# A minibinder for a flavodoxin domain-containing protein, trial by trial

The target is a flavodoxin domain-containing protein from the Terrabacteria group.

Target sequence: MSKVTLLYASIHHNNTKKVVDYIKNNLNDEINVLDITKTKYCDLSNSEYIIFASGIYHGSMHQSIVKYINDTDLIDKKIILFYTCGLRYKDYVASLGKKLIKKNAKYIGSCYCRGHDTNGFIKKMGGIGKSHPNEKDCFKVLIKIKKLMKKY

Starting binder sequence: MEKTYKVAKYLSFKLVEKPDGRYDLWAYDENLDEEYEVLPDISKETLQMFLKGFFAEPERNGVEPSVEDADGEEVDVDDFKALN

The structures and outcomes below are all expected from computation, not measured, and real binding may differ.

Trial 1. The substitutions were N31M+G53Y+F54L. This variant was predicted to bind the target less tightly than the incumbent, so the starting design stayed. N31, in a binder loop, had hydrogen-bonded to target Y112 and packed against it. In helix 1, G53 had only grazed F121, while F54 had packed on Y89. The variant's pose was too uncertain to show what replaced these contacts. One likely cost is that methionine is poorly suited to replace asparagine's hydrogen bond.

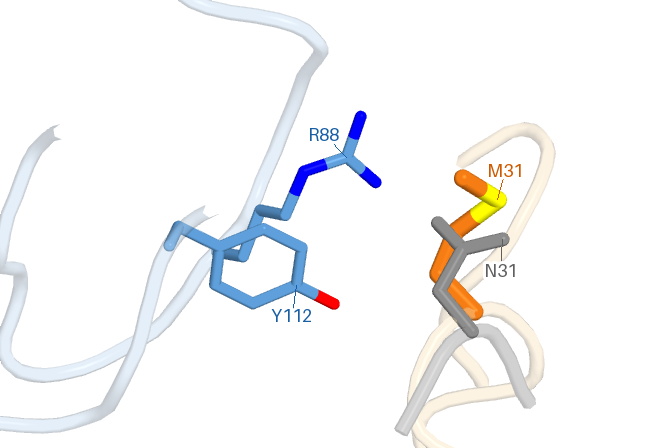
N31M in the binder, with the old side chain in gray, the new one in orange, and target residues R88 and Y112 in blue. The close-ups each come from a single predicted structure, whose polar contacts are dashed; the text goes by what most predictions agree on, which may be fewer bonds.

Trial 2. The substitutions were L32N+F54L. The variant's predicted grip on the target loosened, and the incumbent was kept. L32, in the same loop as N31, had packed on target Y112, and F54 in helix 1 had packed on Y89. No reliable pose emerged, so the new contacts are unknown. Asparagine is polar where leucine had been greasy, which may have weakened the packing on Y112, but the two changes cannot be separated.

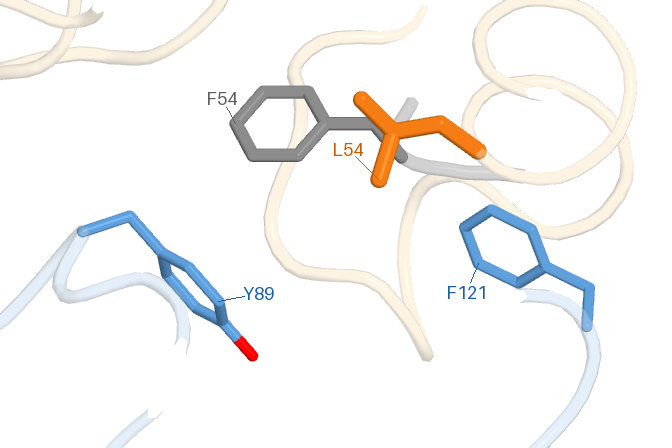
F54L in the binder, with target residues Y89 and F121.

Trial 3. The substitutions were L11Q+T46L. Predicted binding verdict with both in the binder: worsened. The incumbent remained. L11, on strand 2, had packed on target L87 and Y89, and T46, in helix 1, had packed on M125. The modelled pose was again too unsure to read. Glutamine's polar side chain was probably a poor match for the largely nonpolar surface that L11 had covered. Whether T46L helped or hurt cannot be told from this pair.

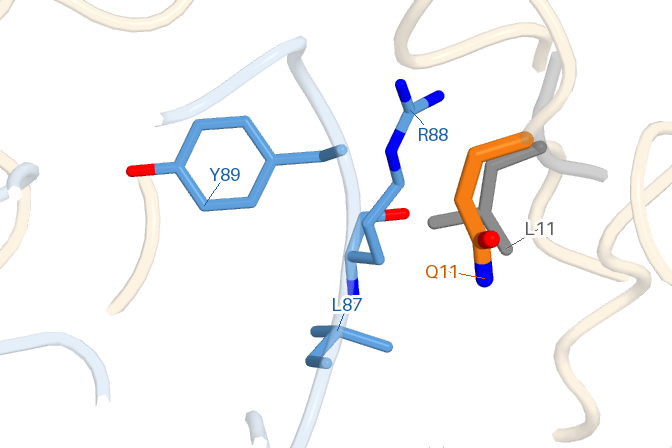
L11Q in the binder, with target residues L87, R88 and Y89.

Trial 4. The single substitution was F50I. Taken alone, it was predicted to make the binder hold the target less tightly than the incumbent, which therefore stayed. F50 sits in helix 1, where its ring had packed on target F121 and M125. The variant gave no trustworthy pose, so any surviving contacts are unknown. Isoleucine is smaller than phenylalanine and has no ring, so it may have filled this site less well. With only one change made, the predicted loss belongs to position 50.

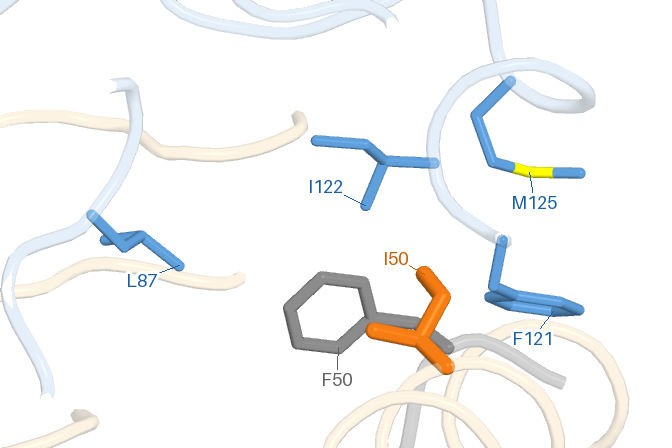
F50I in the binder, with target residues L87, F121, I122 and M125.

Trial 5. The substitutions were L32E+F50T+E57Y. The predicted grip of this variant loosened greatly, and the incumbent was retained. L32 had packed on target Y112 and F50 on F121 and M125, while E57, further along helix 1, had barely met Y89. The new arrangement could not be modelled with confidence. Two greasy side chains had given way to a charged one and a small polar one, a plausible reason for the drop. The share owed to each change is unknown.

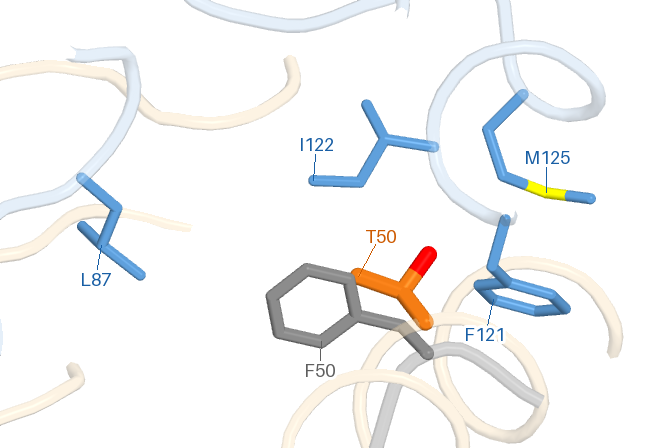
F50T in the binder, with target residues L87, F121, I122 and M125.

Trial 6. The single substitution was K44R. Predicted binding verdict with arginine in the binder: improved. K44R was carried forward, making a new incumbent. Position 44 lies in helix 1, but neither the lysine nor the arginine held a steady contact with the target. The change also preserved the positive charge. The contacts therefore do not explain the gain, and it should not be read as a new interaction with the target.

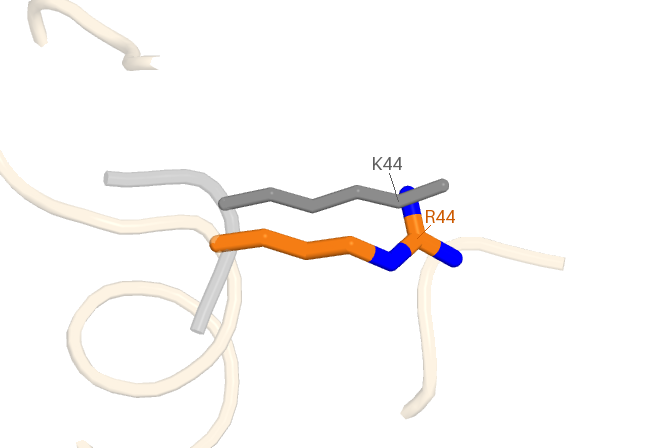
K44R in the binder, with no target residue close enough to be drawn.

Trial 7. The substitutions were A8L+G53F+R60Y. This variant was predicted to bind the target much less tightly than the incumbent, which stayed in place. On strand 1, L8 still packed on target Y89, as A8 had. In helix 1, F53 now packed on F121 and Y60 on K90, and the binder's unchanged Y10 gained packing and hydrogen bonds at R88. Against these gains, L11 lost Y89, L39 lost I128, and E34 lost its salt bridge with K140. Losing that charge pairing may have contributed, but the added bulk clearly brought no predicted benefit overall.

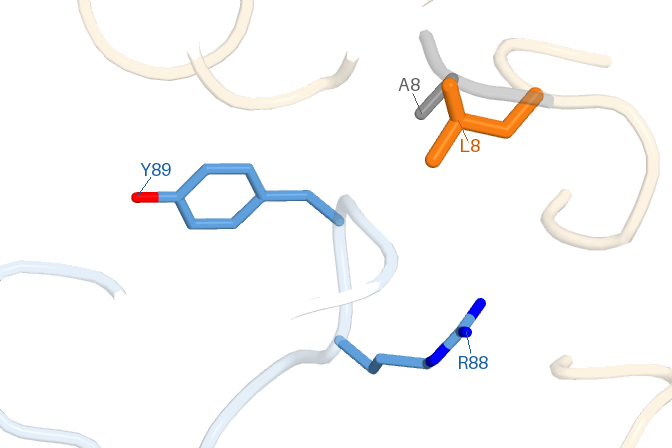
A8L in the binder, with target residues R88 and Y89.

Trial 8. The substitutions were Y10E+D78E. The variant's predicted grip on the target tightened, and both changes were carried forward into a new incumbent. Y10, in a loop, had only brushed target R88, whereas E10 formed a salt bridge with it. Position 78, in helix 2, had no steady contact with the target before or after, and it stayed acidic. The opposite charges of E10 and R88 offer a likely reason for the gain, although the pair was never split.

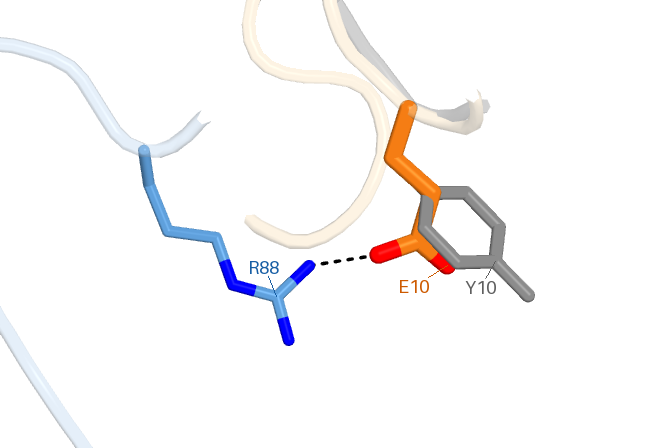
Y10E in the binder, with target residue R88.

Trial 9. The substitutions were Y36F+V38L. Predicted binding verdict with both in the binder: steady. The incumbent was kept. Both positions are on strand 4. F36 packed on target L87 and R114 just as Y36 had, so losing the hydroxyl cost no listed contact. L38 kept V38's packing on I128 and added L87, but neighboring L39 let go of I128. The extra reach of the larger leucine may have been offset by that loss.

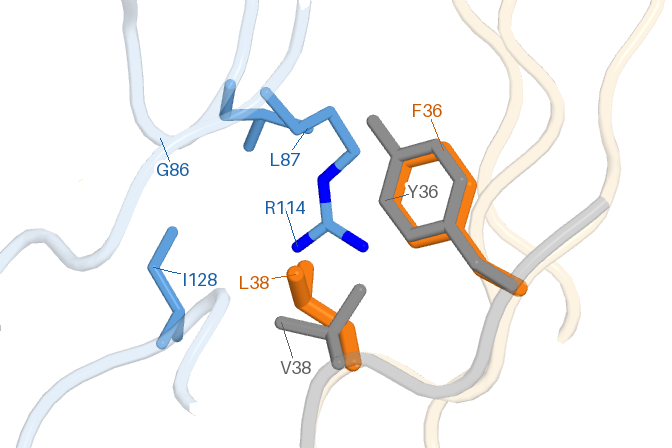
Y36F and V38L in the binder, with target residues G86, L87, R114 and I128.

Trial 10. The substitutions were Y36F+G53E. This variant was predicted to bind the target about as tightly as the incumbent, which again stayed. F36 kept the packing on target L87 and R114. E53, in helix 1, packed on F121, which G53 had only grazed. Nearby, M49 also gained F121, while F50 exchanged M125 for I122. These shifts seem to have roughly balanced out, so more contact did not mean a better prediction.

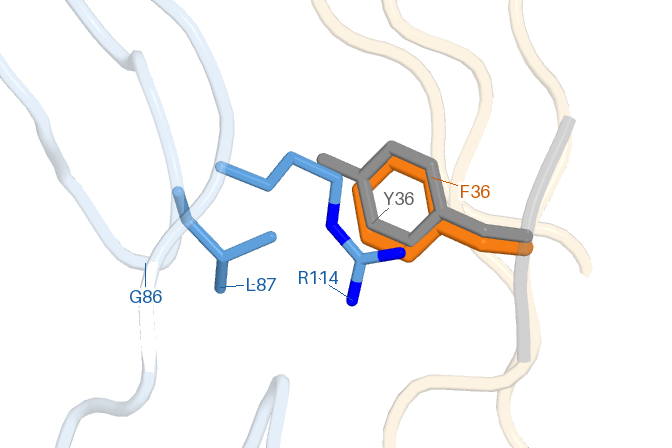
Y36F in the binder, with target residues G86, L87 and R114.

Trial 11. The substitutions were A8E+L11Y+F54W. The predicted grip of this variant loosened greatly, leaving the incumbent unchanged. A8 had packed on target Y89, but E8 held no steady contact. Y11 packed on L87 and R88 in place of L11's contact with Y89. W54 kept F54's packing on L87 and Y89, while the unchanged N61 lost its hydrogen bond to Y89. A charged side chain was probably a poor substitute for small, nonpolar alanine beside the Y89 ring, though the three effects remain entangled.

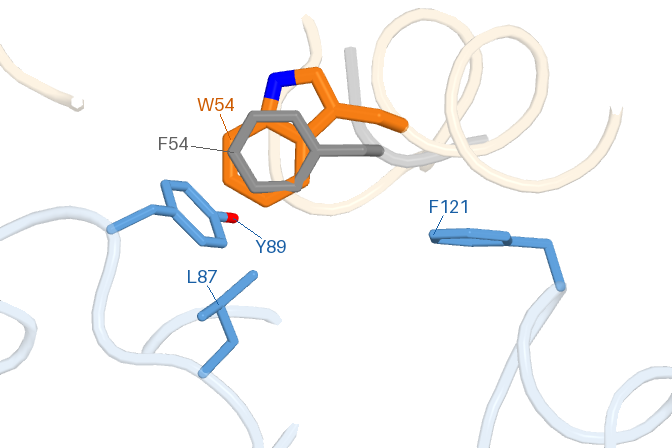
F54W in the binder, with target residues L87, Y89 and F121.

Trial 12. The substitutions were E37I+P58A+E74P. Predicted binding verdict with all three in the binder: greatly improved. All were carried forward as the new incumbent. On strand 4, I37 grazed target R114 just as E37 had. In helix 1, A58 kept P58's packing on Y89. Position 74, in a loop, had no steady contact either way. Elsewhere, F54 gained F121, E57 gained a hydrogen bond to Y89, and N61 gained packing on G59. Alanine generally suits a helix better than proline, which may have helped, but no single change can be credited.

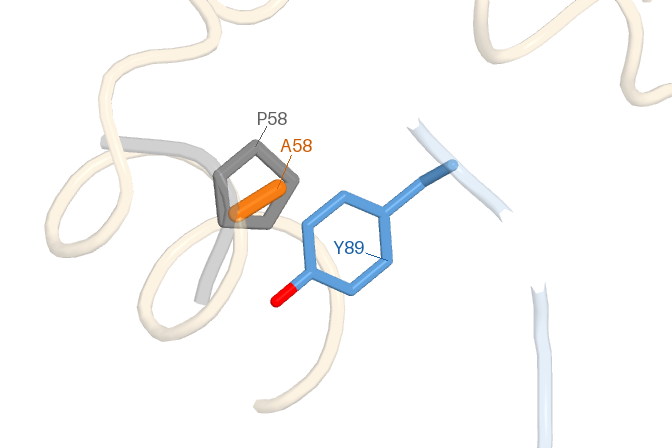
P58A in the binder, with target residue Y89.

Trial 13. The substitutions were L39F+M49E. This variant was predicted to bind the target about as tightly as the incumbent, which was kept. F39, on strand 4, packed on target M125 and I128 as L39 had. In helix 1, E49 formed a salt bridge with K124 and packed on M125, where M49 had only grazed both. F50 gained L87, but L11 lost L87 and V38 lost I128. The new charge pairing may have been offset by this lost greasy packing.

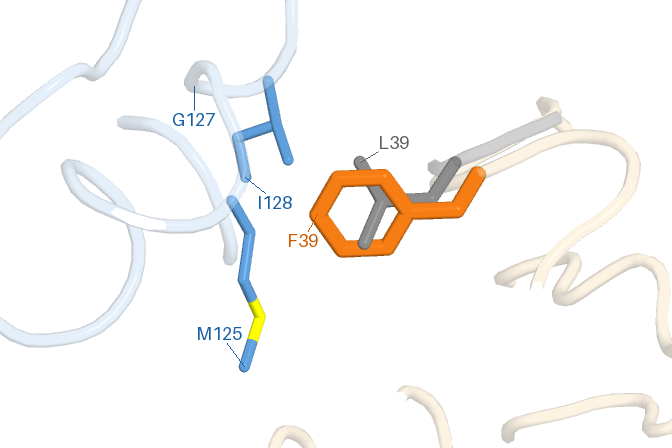
L39F in the binder, with target residues M125, G127 and I128.

Trial 14. The single substitution was F50L. Taken alone, it greatly loosened the binder's predicted grip, and the incumbent remained. L50 still packed on target F121 but lost M125, and the whole pose shifted. F13 gained Y89, and D29 gained packing and a salt bridge with R114. In exchange, A8 lost Y89, L11 lost L87, and E10 lost its salt bridge with R88. Leucine is smaller than phenylalanine, so it may not have filled the site well enough to hold the original pose.

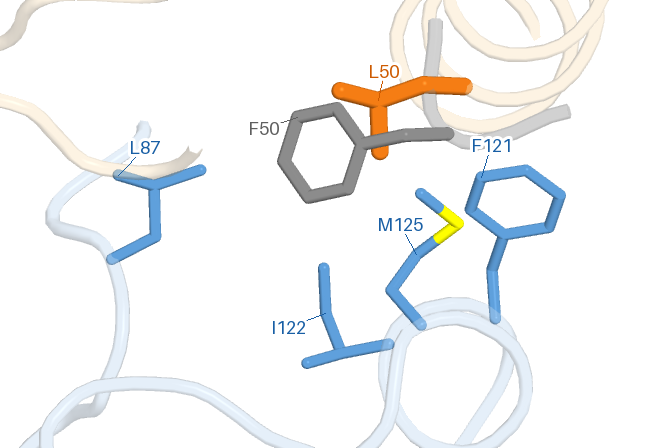
F50L in the binder, with target residues L87, F121, I122 and M125.

Trial 15. The substitutions were F13M+L32R+F54L. Predicted binding verdict with all three in the binder: much worsened. The incumbent stayed. M13 kept F13's packing on target L87, while L54 kept Y89 and F121 but lost L87. R32 gave up Y112 for a hydrogen bond to N134, a salt bridge with D137, and packing on like-charged K136. D29 paired with R114 but came near D137, also acidic. A8, L11 and E10 lost their contacts with Y89, L87 and R88. The new charge pairs apparently did not repay these losses.

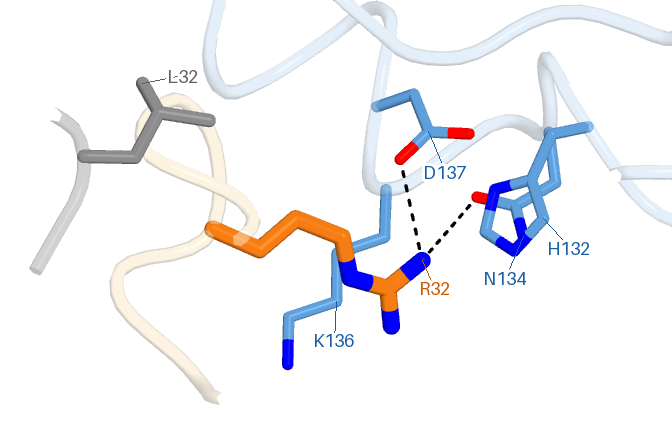
L32R, with the old binder laid onto the new pose, and target residues H132, N134, K136 and D137.

Trial 16. The substitutions were E34D+F50W. This variant was predicted to bind the target less tightly than the incumbent, which was retained. On strand 4, E34 had paired with target K140 despite lying near like-charged D137; D34 paired with R114 instead. W50 kept F121 and M125 and added L87. N61 gained a hydrogen bond to the backbone of G59, but L39 lost I128 and E57 lost both its hydrogen bond to Y89 and its packing there. Aspartate's shorter side chain may explain the lost K140 pairing.

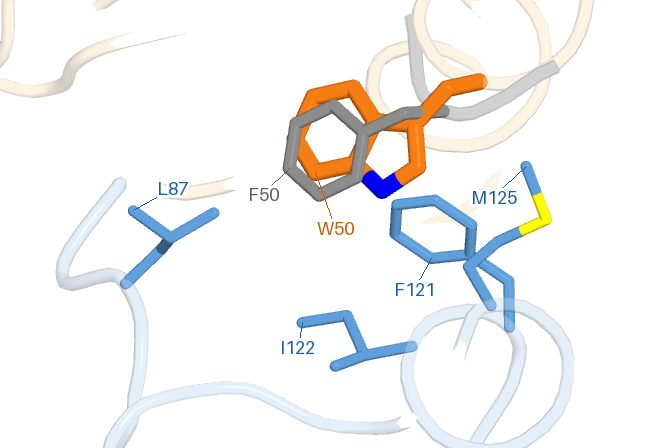
F50W in the binder, with target residues L87, F121, I122 and M125.

Trial 17. The substitutions were E34R+F54Q+E57R. The predicted grip of this variant loosened greatly, so the incumbent stayed. E34 had paired with target K140, F54 had packed on L87, Y89 and F121, and E57 had hydrogen-bonded to Y89 while packing on Y89 and F121. The variant had no dependable pose from which to read new contacts. Arginine at position 34 would be expected to repel K140 rather than pair with it, but the other two changes may matter as much.

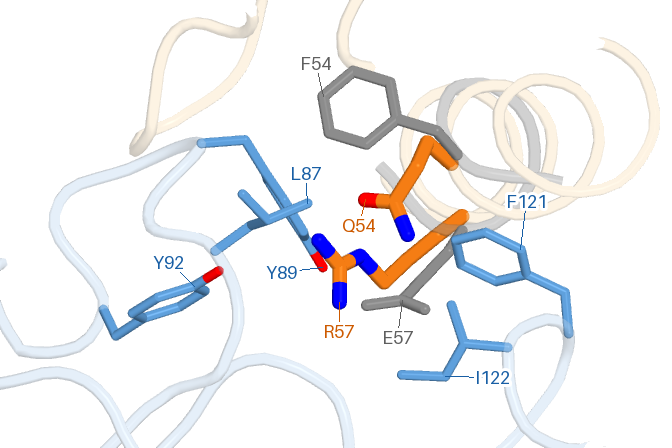
F54Q and E57R laid onto the earlier design's pose, with target residues L87, Y89, Y92, F121 and I122.

Trial 18. The substitutions were L39I+N61E. Predicted binding verdict with both in the binder: much worsened. The incumbent was kept. I39 held target M125 but lost I128, while V38 gained L87. At the end of helix 1, N61 had packed on G59, hydrogen-bonded to Y89, and bonded to K90 through its own backbone. E61 merely grazed K90. Opposite charge alone evidently secured no salt bridge there, and the lost N61 contacts may account for part of the drop.

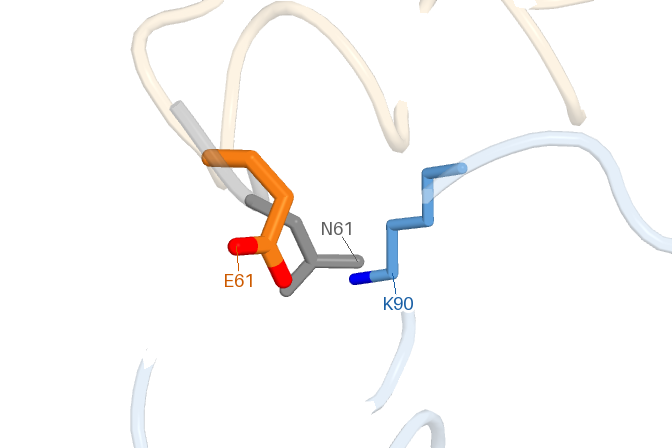
N61E, with the old binder laid onto the new pose, and target residue K90.

The best design overall was the one reached in trial 12. It carries K44R, Y10E, D78E, E37I, P58A and E74P, and its predicted binding is far better than the starting design's.

Final binder sequence: MEKTYKVAKELSFKLVEKPDGRYDLWAYDENLDEEYIVLPDISRETLQMFLKGFFAEAERNGVEPSVEDADGEPVDVEDFKALN

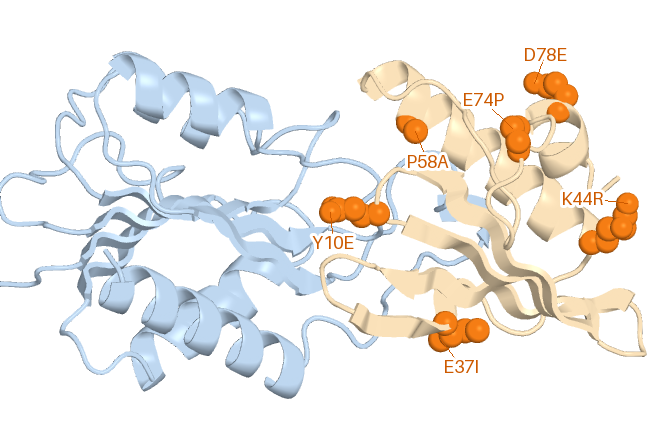
The whole final complex, with the target in pale blue, the binder in pale orange, and side chains that differ from the start shown as orange spheres.

What this target wants from a binder, as far as the predictions go, is a greasy helix face backed by a few well-placed polar groups. Position 50 has the clearest evidence. Phenylalanine there packs on target F121 and M125, and isoleucine and leucine each did worse alone. Threonine and tryptophan also did worse, but alongside other changes.

Around target Y89, the predictions favor phenylalanine at 54, small alanine at 8, leucine at 11, glutamate at 57 and asparagine at 61. Every variant that altered these positions fell, though always with several changes at once. Leucine at 32, against Y112, carries the same caution, as does glutamate at 34, which pairs with K140. D29 and N31 also hydrogen-bond to Y112, but D29 was never varied and N31 only in company.

An acidic side chain at position 10 suits target R88, although its gain came together with D78E. Some positions looked tolerant: Y36F, V38L, L39F, G53E and M49E all appeared in variants predicted to hold steady.

The predictions advise against shrinking F50, and they give reason for caution about placing polar or charged groups where greasy side chains meet L87, Y89 or Y112. They also warn against counting contacts gained without those lost. Finally, K44R improved the prediction without touching the target, so not every gain can be read from the interface.